# Side-chain swaps in a minibinder against a predicted bacterial peroxiredoxin

The starting design was a helical minibinder of 69 residues, directed at a predicted peroxiredoxin from bacteria. The structures and binding effects described here were all inferred by computation, and none was measured.

Target sequence: MENSVQKLAIVSSRGHDDERATVAWTIANAGVASGQQVTMFLVSSAIDTVRKGAADNVRMNPFDPPMGELIATFLENGGRILACPPCAKVRGYTETDLVDGVEIVGSPALHALIKDGAATLSF

Starting design: GNAQYERMARRVLKKYLPGEKESDKVVAKVMIYIAIFARAGFSSEAAIERAMKKLAKSKRFQRTLRKLN

Modelled complex:
Amino acid sequence: MENSVQKLAIVSSRGHDDERATVAWTIANAGVASGQQVTMFLVSSAIDTVRKGAADNVRMNPFDPPMGELIATFLENGGRILACPPCAKVRGYTETDLVDGVEIVGSPALHALIKDGAATLSF
Amino acid sequence: GNAQYERMARRVLKKYLPGEKESDKVVAKVMIYIAIFARAGFSSEAAIERAMKKLAKSKRFQRTLRKLN
């Protein structure tokens, strides 16, 4: 039981101008680094954070790494990023506009994670 | 930079990843994880080092560091 993989699904809605977006990426990274299976489900303004180049130099305070590094590090360590299809469509984003590895996938994927026992957080 | 995080990163590399070169890119990457744990509320060098020890066992993390060299 103690060696079971903890699943964490994070719904994040905040864009580059909100420190809560940085908090979401930080908690996501700590989860993956601690051995959790973490999925970021991006809705609303949060999808802008994963547009190629958008977060590269975003730093909400001097103690945080750049948000682009948080996102890249999350993916490098096996984190999963799902982007809300209606939110992408409204913005004119296709997968080629987003950081490599981001999937445009709807809430049924989130519902499946919850059915599989994922703990949930939202930002 | 953060001299404290750099010192911690080099200690982690020496203690838990002795086969990895301490290039500037590798040290900077390890410092990012130290900052992540610190900002997530791991409030002491000892707590952060324990988290880094667990991370160092990850083959995916090891592969990430090797790609930087």

Binder helix 2 made most of the contact. Its I32, A35, I36 and F37 covered a patch formed by the target's N29, A30, A33, P65, E69 and L70. Binder K29 formed salt bridges with target E69 and E76, binder R39 paired with target D64, and binder Y33 lay across target T73 and N77. From helices 3 and 4, L55 reached target A33 and R60 reached target E76, N77 and G78. Every swap below was made in the binder and compared with the best design so far.

## Helix 2 and the target's helical face

The first round, I32A, was predicted to destabilize the complex. Isoleucine had rested against target P65 and E69, whereas the alanine variant could not be placed reliably. A methyl group was probably too short to cover that surface.

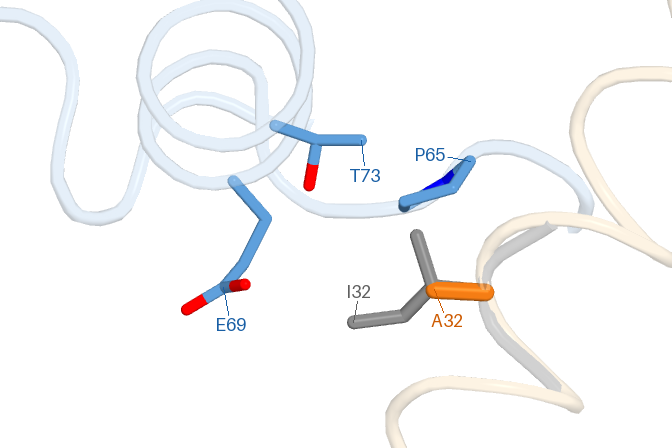
I32A overlaid on the earlier pose near target P65, E69 and T73, with the old side chain gray, the new one orange and target residues blue. The close-ups each come from a single predicted structure, whose polar contacts are dashed; only those that persist from model to model count as bonds in the text.

With F37H, predicted binding was reduced. The phenyl ring had covered target A30 and A33, and the variant's position was uncertain. Those alanines offer no side-chain hydrogen bonds, which may disfavor the more polar histidine.

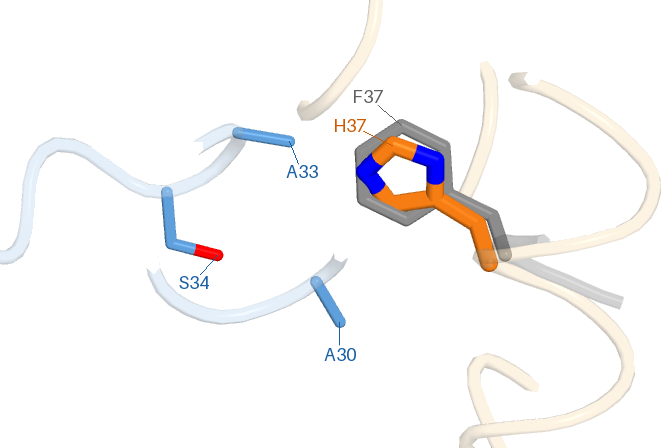
F37H beside target A30, A33 and S34.

F37V was also expected to be a weaker binder, and it too lacked a dependable pose. Valine is nonpolar but short, so the two swaps suggested that covering the target's alanines took both reach and hydrophobicity.

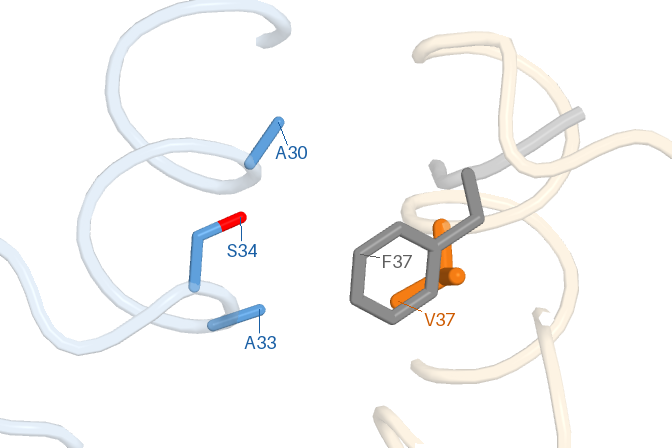
F37V beside target A30, A33 and S34.

I32D was predicted to destabilize the complex severely. No trustworthy arrangement emerged, but aspartate would have replaced the nonpolar contact with target P65 and brought a negative charge near target E69, a plausible double penalty.

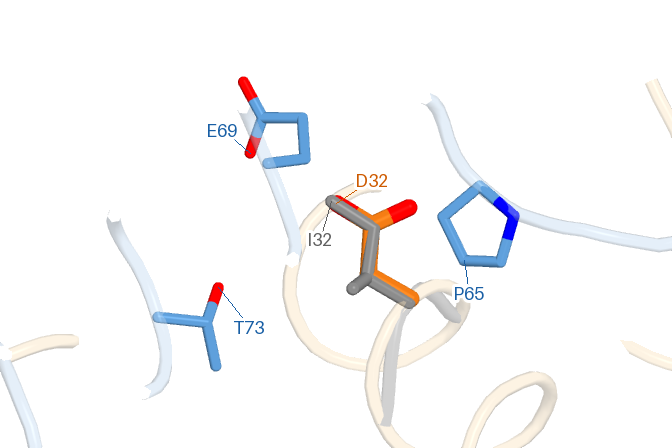
I32D overlaid on the earlier pose near target P65, E69 and T73.

After I32V, predicted binding was essentially unchanged, and the swap was not kept. Valine touched target P65 and E69 just as isoleucine had. A branched, nonpolar side chain appeared to suffice here.

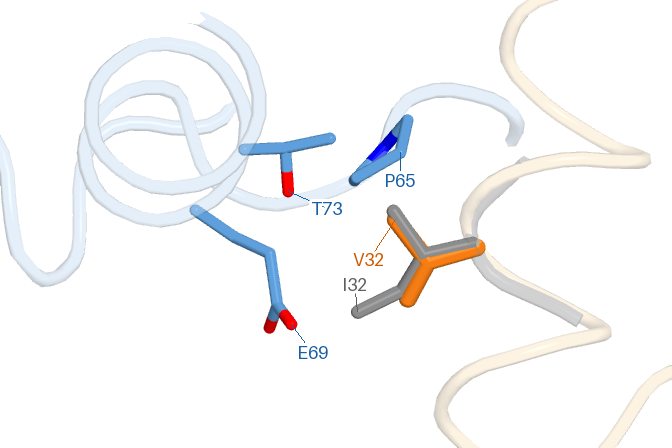
I32V with target P65, E69 and T73.

A40H gave a design expected to bind more weakly. Alanine had only grazed target T26 and A30, and the histidine variant had no well-defined placement. There may have been too little room for a ring.

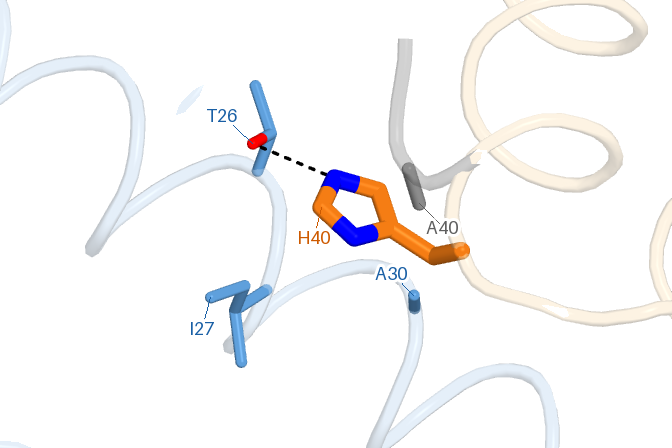
A40H near target T26, I27 and A30.

## Helix 4 and the target's E76

R60H reduced predicted binding. Arginine had stretched along target E76, N77 and G78, but the variant's pose was unresolved. Histidine, shorter and mostly uncharged, was probably a poorer match for this acidic edge.

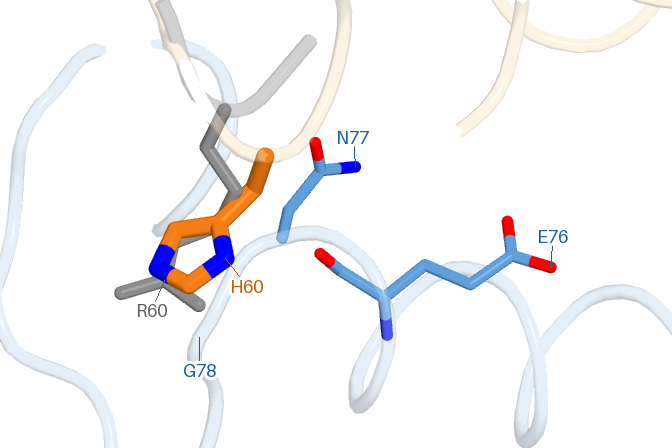
R60H near target E76, N77 and G78.

T64R was predicted to destabilize the complex. Threonine had made only glancing contact with target E76, and the variant could not be positioned with confidence. Arginine might have paired with that glutamate, so the contacts left this result unexplained. The starting design remained the best design so far.

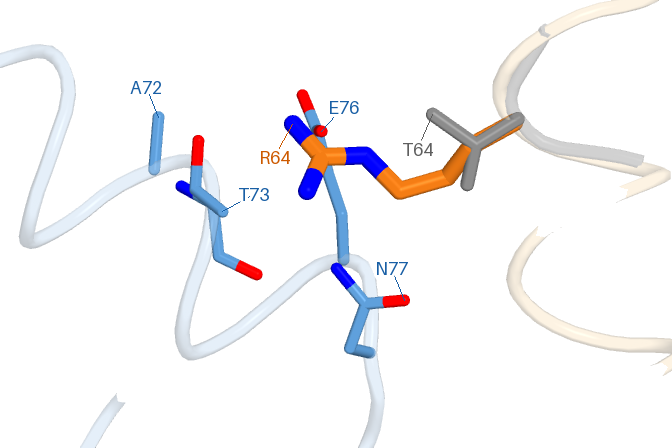
T64R overlaid on the earlier pose near target A72, T73, E76 and N77.

## The middle of helix 2

Y33N was predicted to stabilize the complex and was carried forward. Tyrosine had leaned on target T73 and hydrogen-bonded to target N77, while asparagine hydrogen-bonded to T73 itself. The binder also shifted. Its I36 gained contact with target P65 and E69, and its F37 traded target A30 for T73. Binder I32 left target P65, and binder L55 left target A33. Removing the ring may have let the helix settle differently, so the gain need not have come from the new hydrogen bond alone.

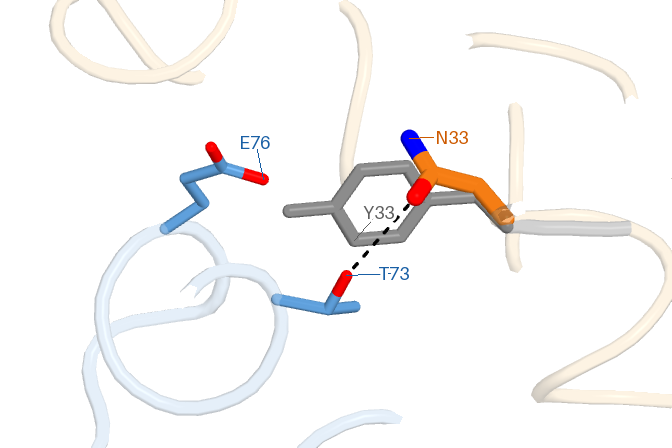
Y33N with target T73 and E76, the old binder overlaid on the new pose.

The next round, I36V, improved predicted binding and joined N33 in the best design so far. Valine kept isoleucine's contacts with target N29, P65, L70 and T73 but no longer reached E69. Binder A35 met target P65, and binder R39 lay against target D64. A hydrogen bond to target E76 was gained by binder N33 and lost by binder T64. The shorter side chain perhaps allowed a closer fit while preserving the nonpolar cover.

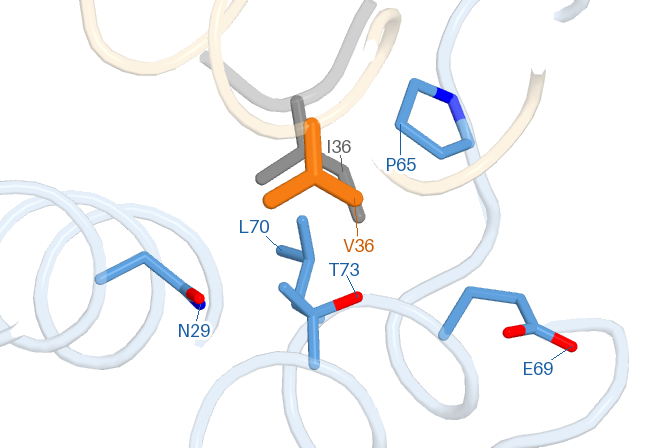
I36V among target N29, P65, E69, L70 and T73.

## Position 61 and the end of helix 2

F61Q was expected to be a much weaker binder. Phenylalanine had lain against target E76, and with glutamine the binding mode became uncertain. The ring may have supplied a broad contact surface, supported the binder's own fold, or both.

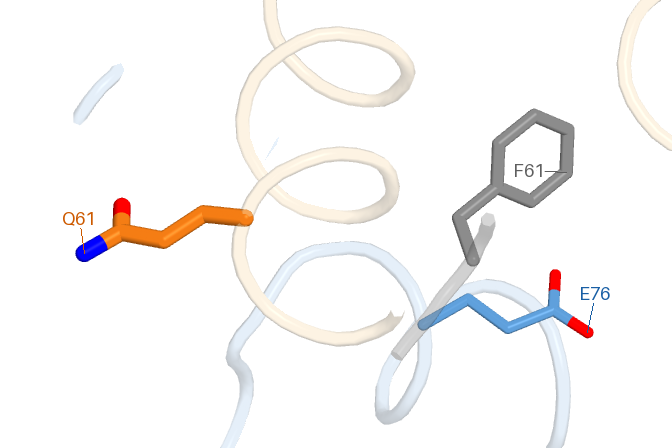
F61Q overlaid on the earlier pose near target E76.

With F61K, predicted binding fell sharply. Despite its positive charge, lysine did not pair with target E76 and instead touched target E2. Binder N33 and K59 gained hydrogen bonds to target N77, but binder K29 lost its salt bridge to target E69, and binder N33 and F37 lost their interactions with target T73. The ring seemed to have helped hold the wider interface in register.

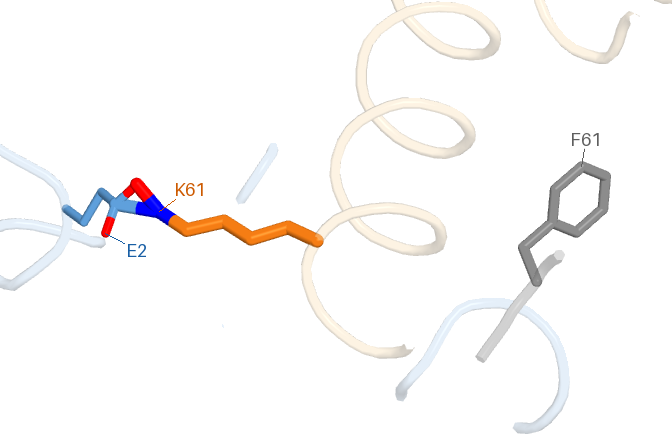
F61K with target E2, the old binder overlaid on the new pose.

A40E was predicted to be strongly destabilizing. Alanine now sat against target A30, and the glutamate variant yielded no reliable pose. As with histidine, crowding was a likely cause, perhaps compounded by a charge against nonpolar surface.

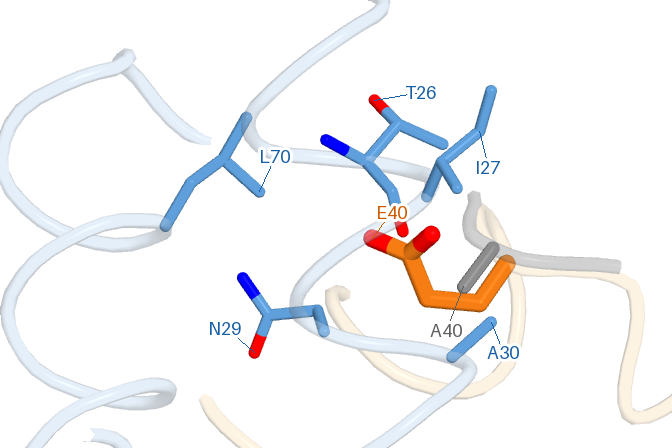
A40E near target T26, I27, N29, A30 and L70.

F61R greatly reduced predicted binding. Arginine gave up the contact with target E76 and found no consistent partner. Binder N33 exchanged its hydrogen bond to target T73 for one to N77, and binder A51 reached target A33. Meanwhile, binder K29 lost target E69 and binder A35 lost target P65. The polar replacements at position 61 all pointed to a need for nonpolar bulk, and none of the swaps in this section was kept.

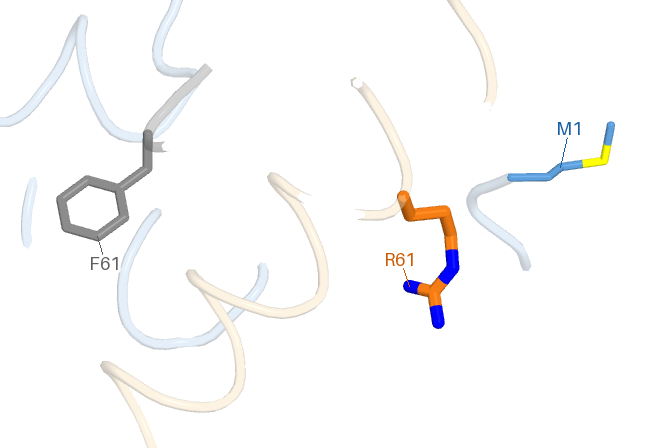
F61R with target M1, the old binder overlaid on the new pose.

## Polar side chains along helix 2

N33R was expected to be a stronger binder and became the best design so far. Asparagine had hydrogen-bonded to target T73 and E76. Arginine kept a hydrogen bond to T73, lay against that residue, and formed salt bridges with target E69 and E76. Binder K29 lost its bridge to target E76, while binder T64 regained its hydrogen bond there. A long, flexible, positive side chain apparently suited a threonine flanked by glutamates.

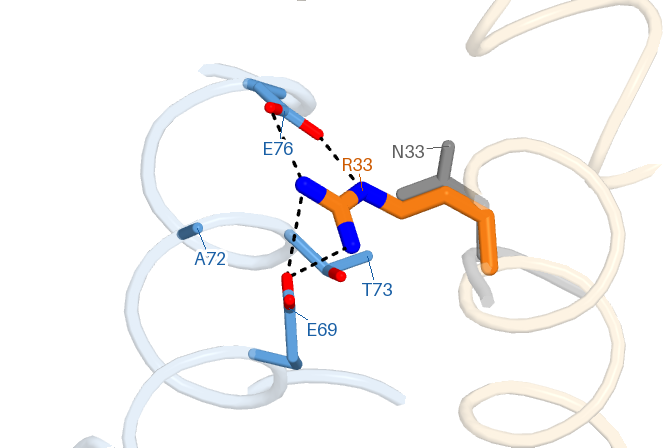
N33R with target E69, A72, T73 and E76.

R39N left predicted binding about the same and was not adopted. Arginine had hydrogen-bonded to target T26 and lain against target D64 in a salt bridge, whereas asparagine made only a hydrogen bond to D64. The salt bridge thus appeared to contribute little overall.

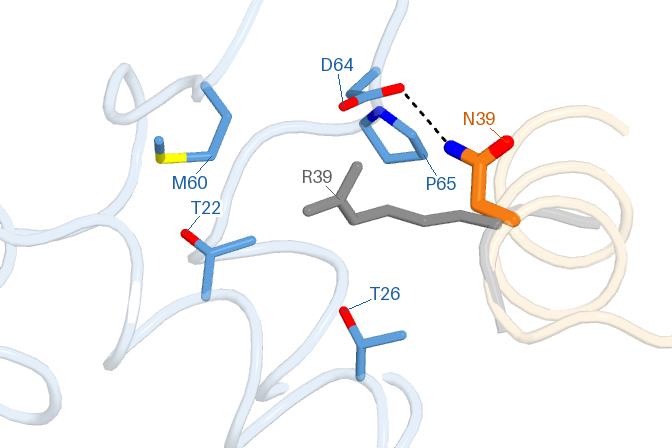
R39N near target T22, T26, M60, D64 and P65.

For R39D, predicted binding was again largely unchanged, and arginine stayed. Aspartate gave up arginine's interactions and placed a negative charge close to target D64. The contacts did not explain this tolerance, although water can screen charges at the edge of an interface.

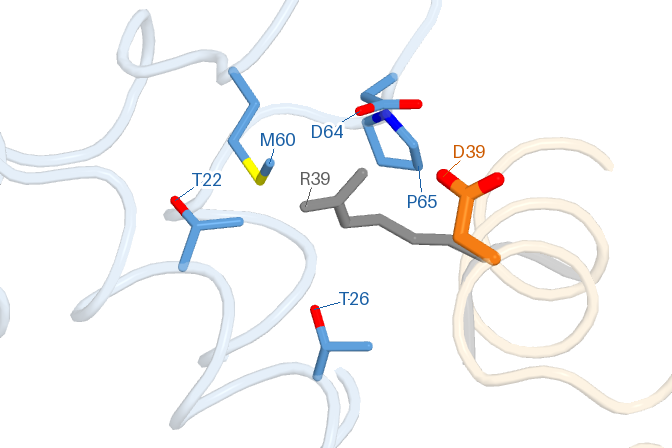
R39D near target T22, T26, M60, D64 and P65.

## The final complex

The best design overall carried Y33R, reached by way of asparagine, and I36V. It was expected to be a far stronger binder than the starting design, and its interface was predicted with confidence.

Final design: GNAQYERMARRVLKKYLPGEKESDKVVAKVMIRIAVFARAGFSSEAAIERAMKKLAKSKRFQRTLRKLN

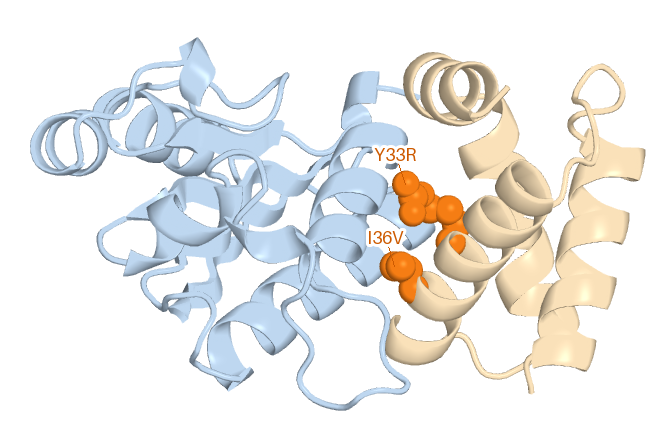
The final complex, with the target pale blue, the binder pale orange and the side chains that differ from the start as orange spheres.

## What this target wants from a binder

The predictions favored a helix with a nonpolar face laid across target N29, A30, A33, P65, L70 and T73. On the binder, that meant valine in preference to isoleucine at 36, a large hydrophobic ring at 37 and a small residue at 40. Position 32, judged only in the starting pose, accepted isoleucine or valine.

Beside that face, target E69, T73 and E76 were best served by arginine at binder position 33, with binder K29 also pairing with E69. On helix 4, the predictions favored keeping R60, F61 and T64, all of which met target E76 in the final model. Binder position 39 was permissive despite its salt bridge.

The predictions argued against alanine or aspartate at 32, histidine or valine at 37, bulk or charge at 40, histidine at 60, polar replacements at 61 and arginine at 64. Positive charge near the target's glutamates was no general remedy: it improved predicted binding at position 33, where the side chain reached them, and reduced it at 61 and 64.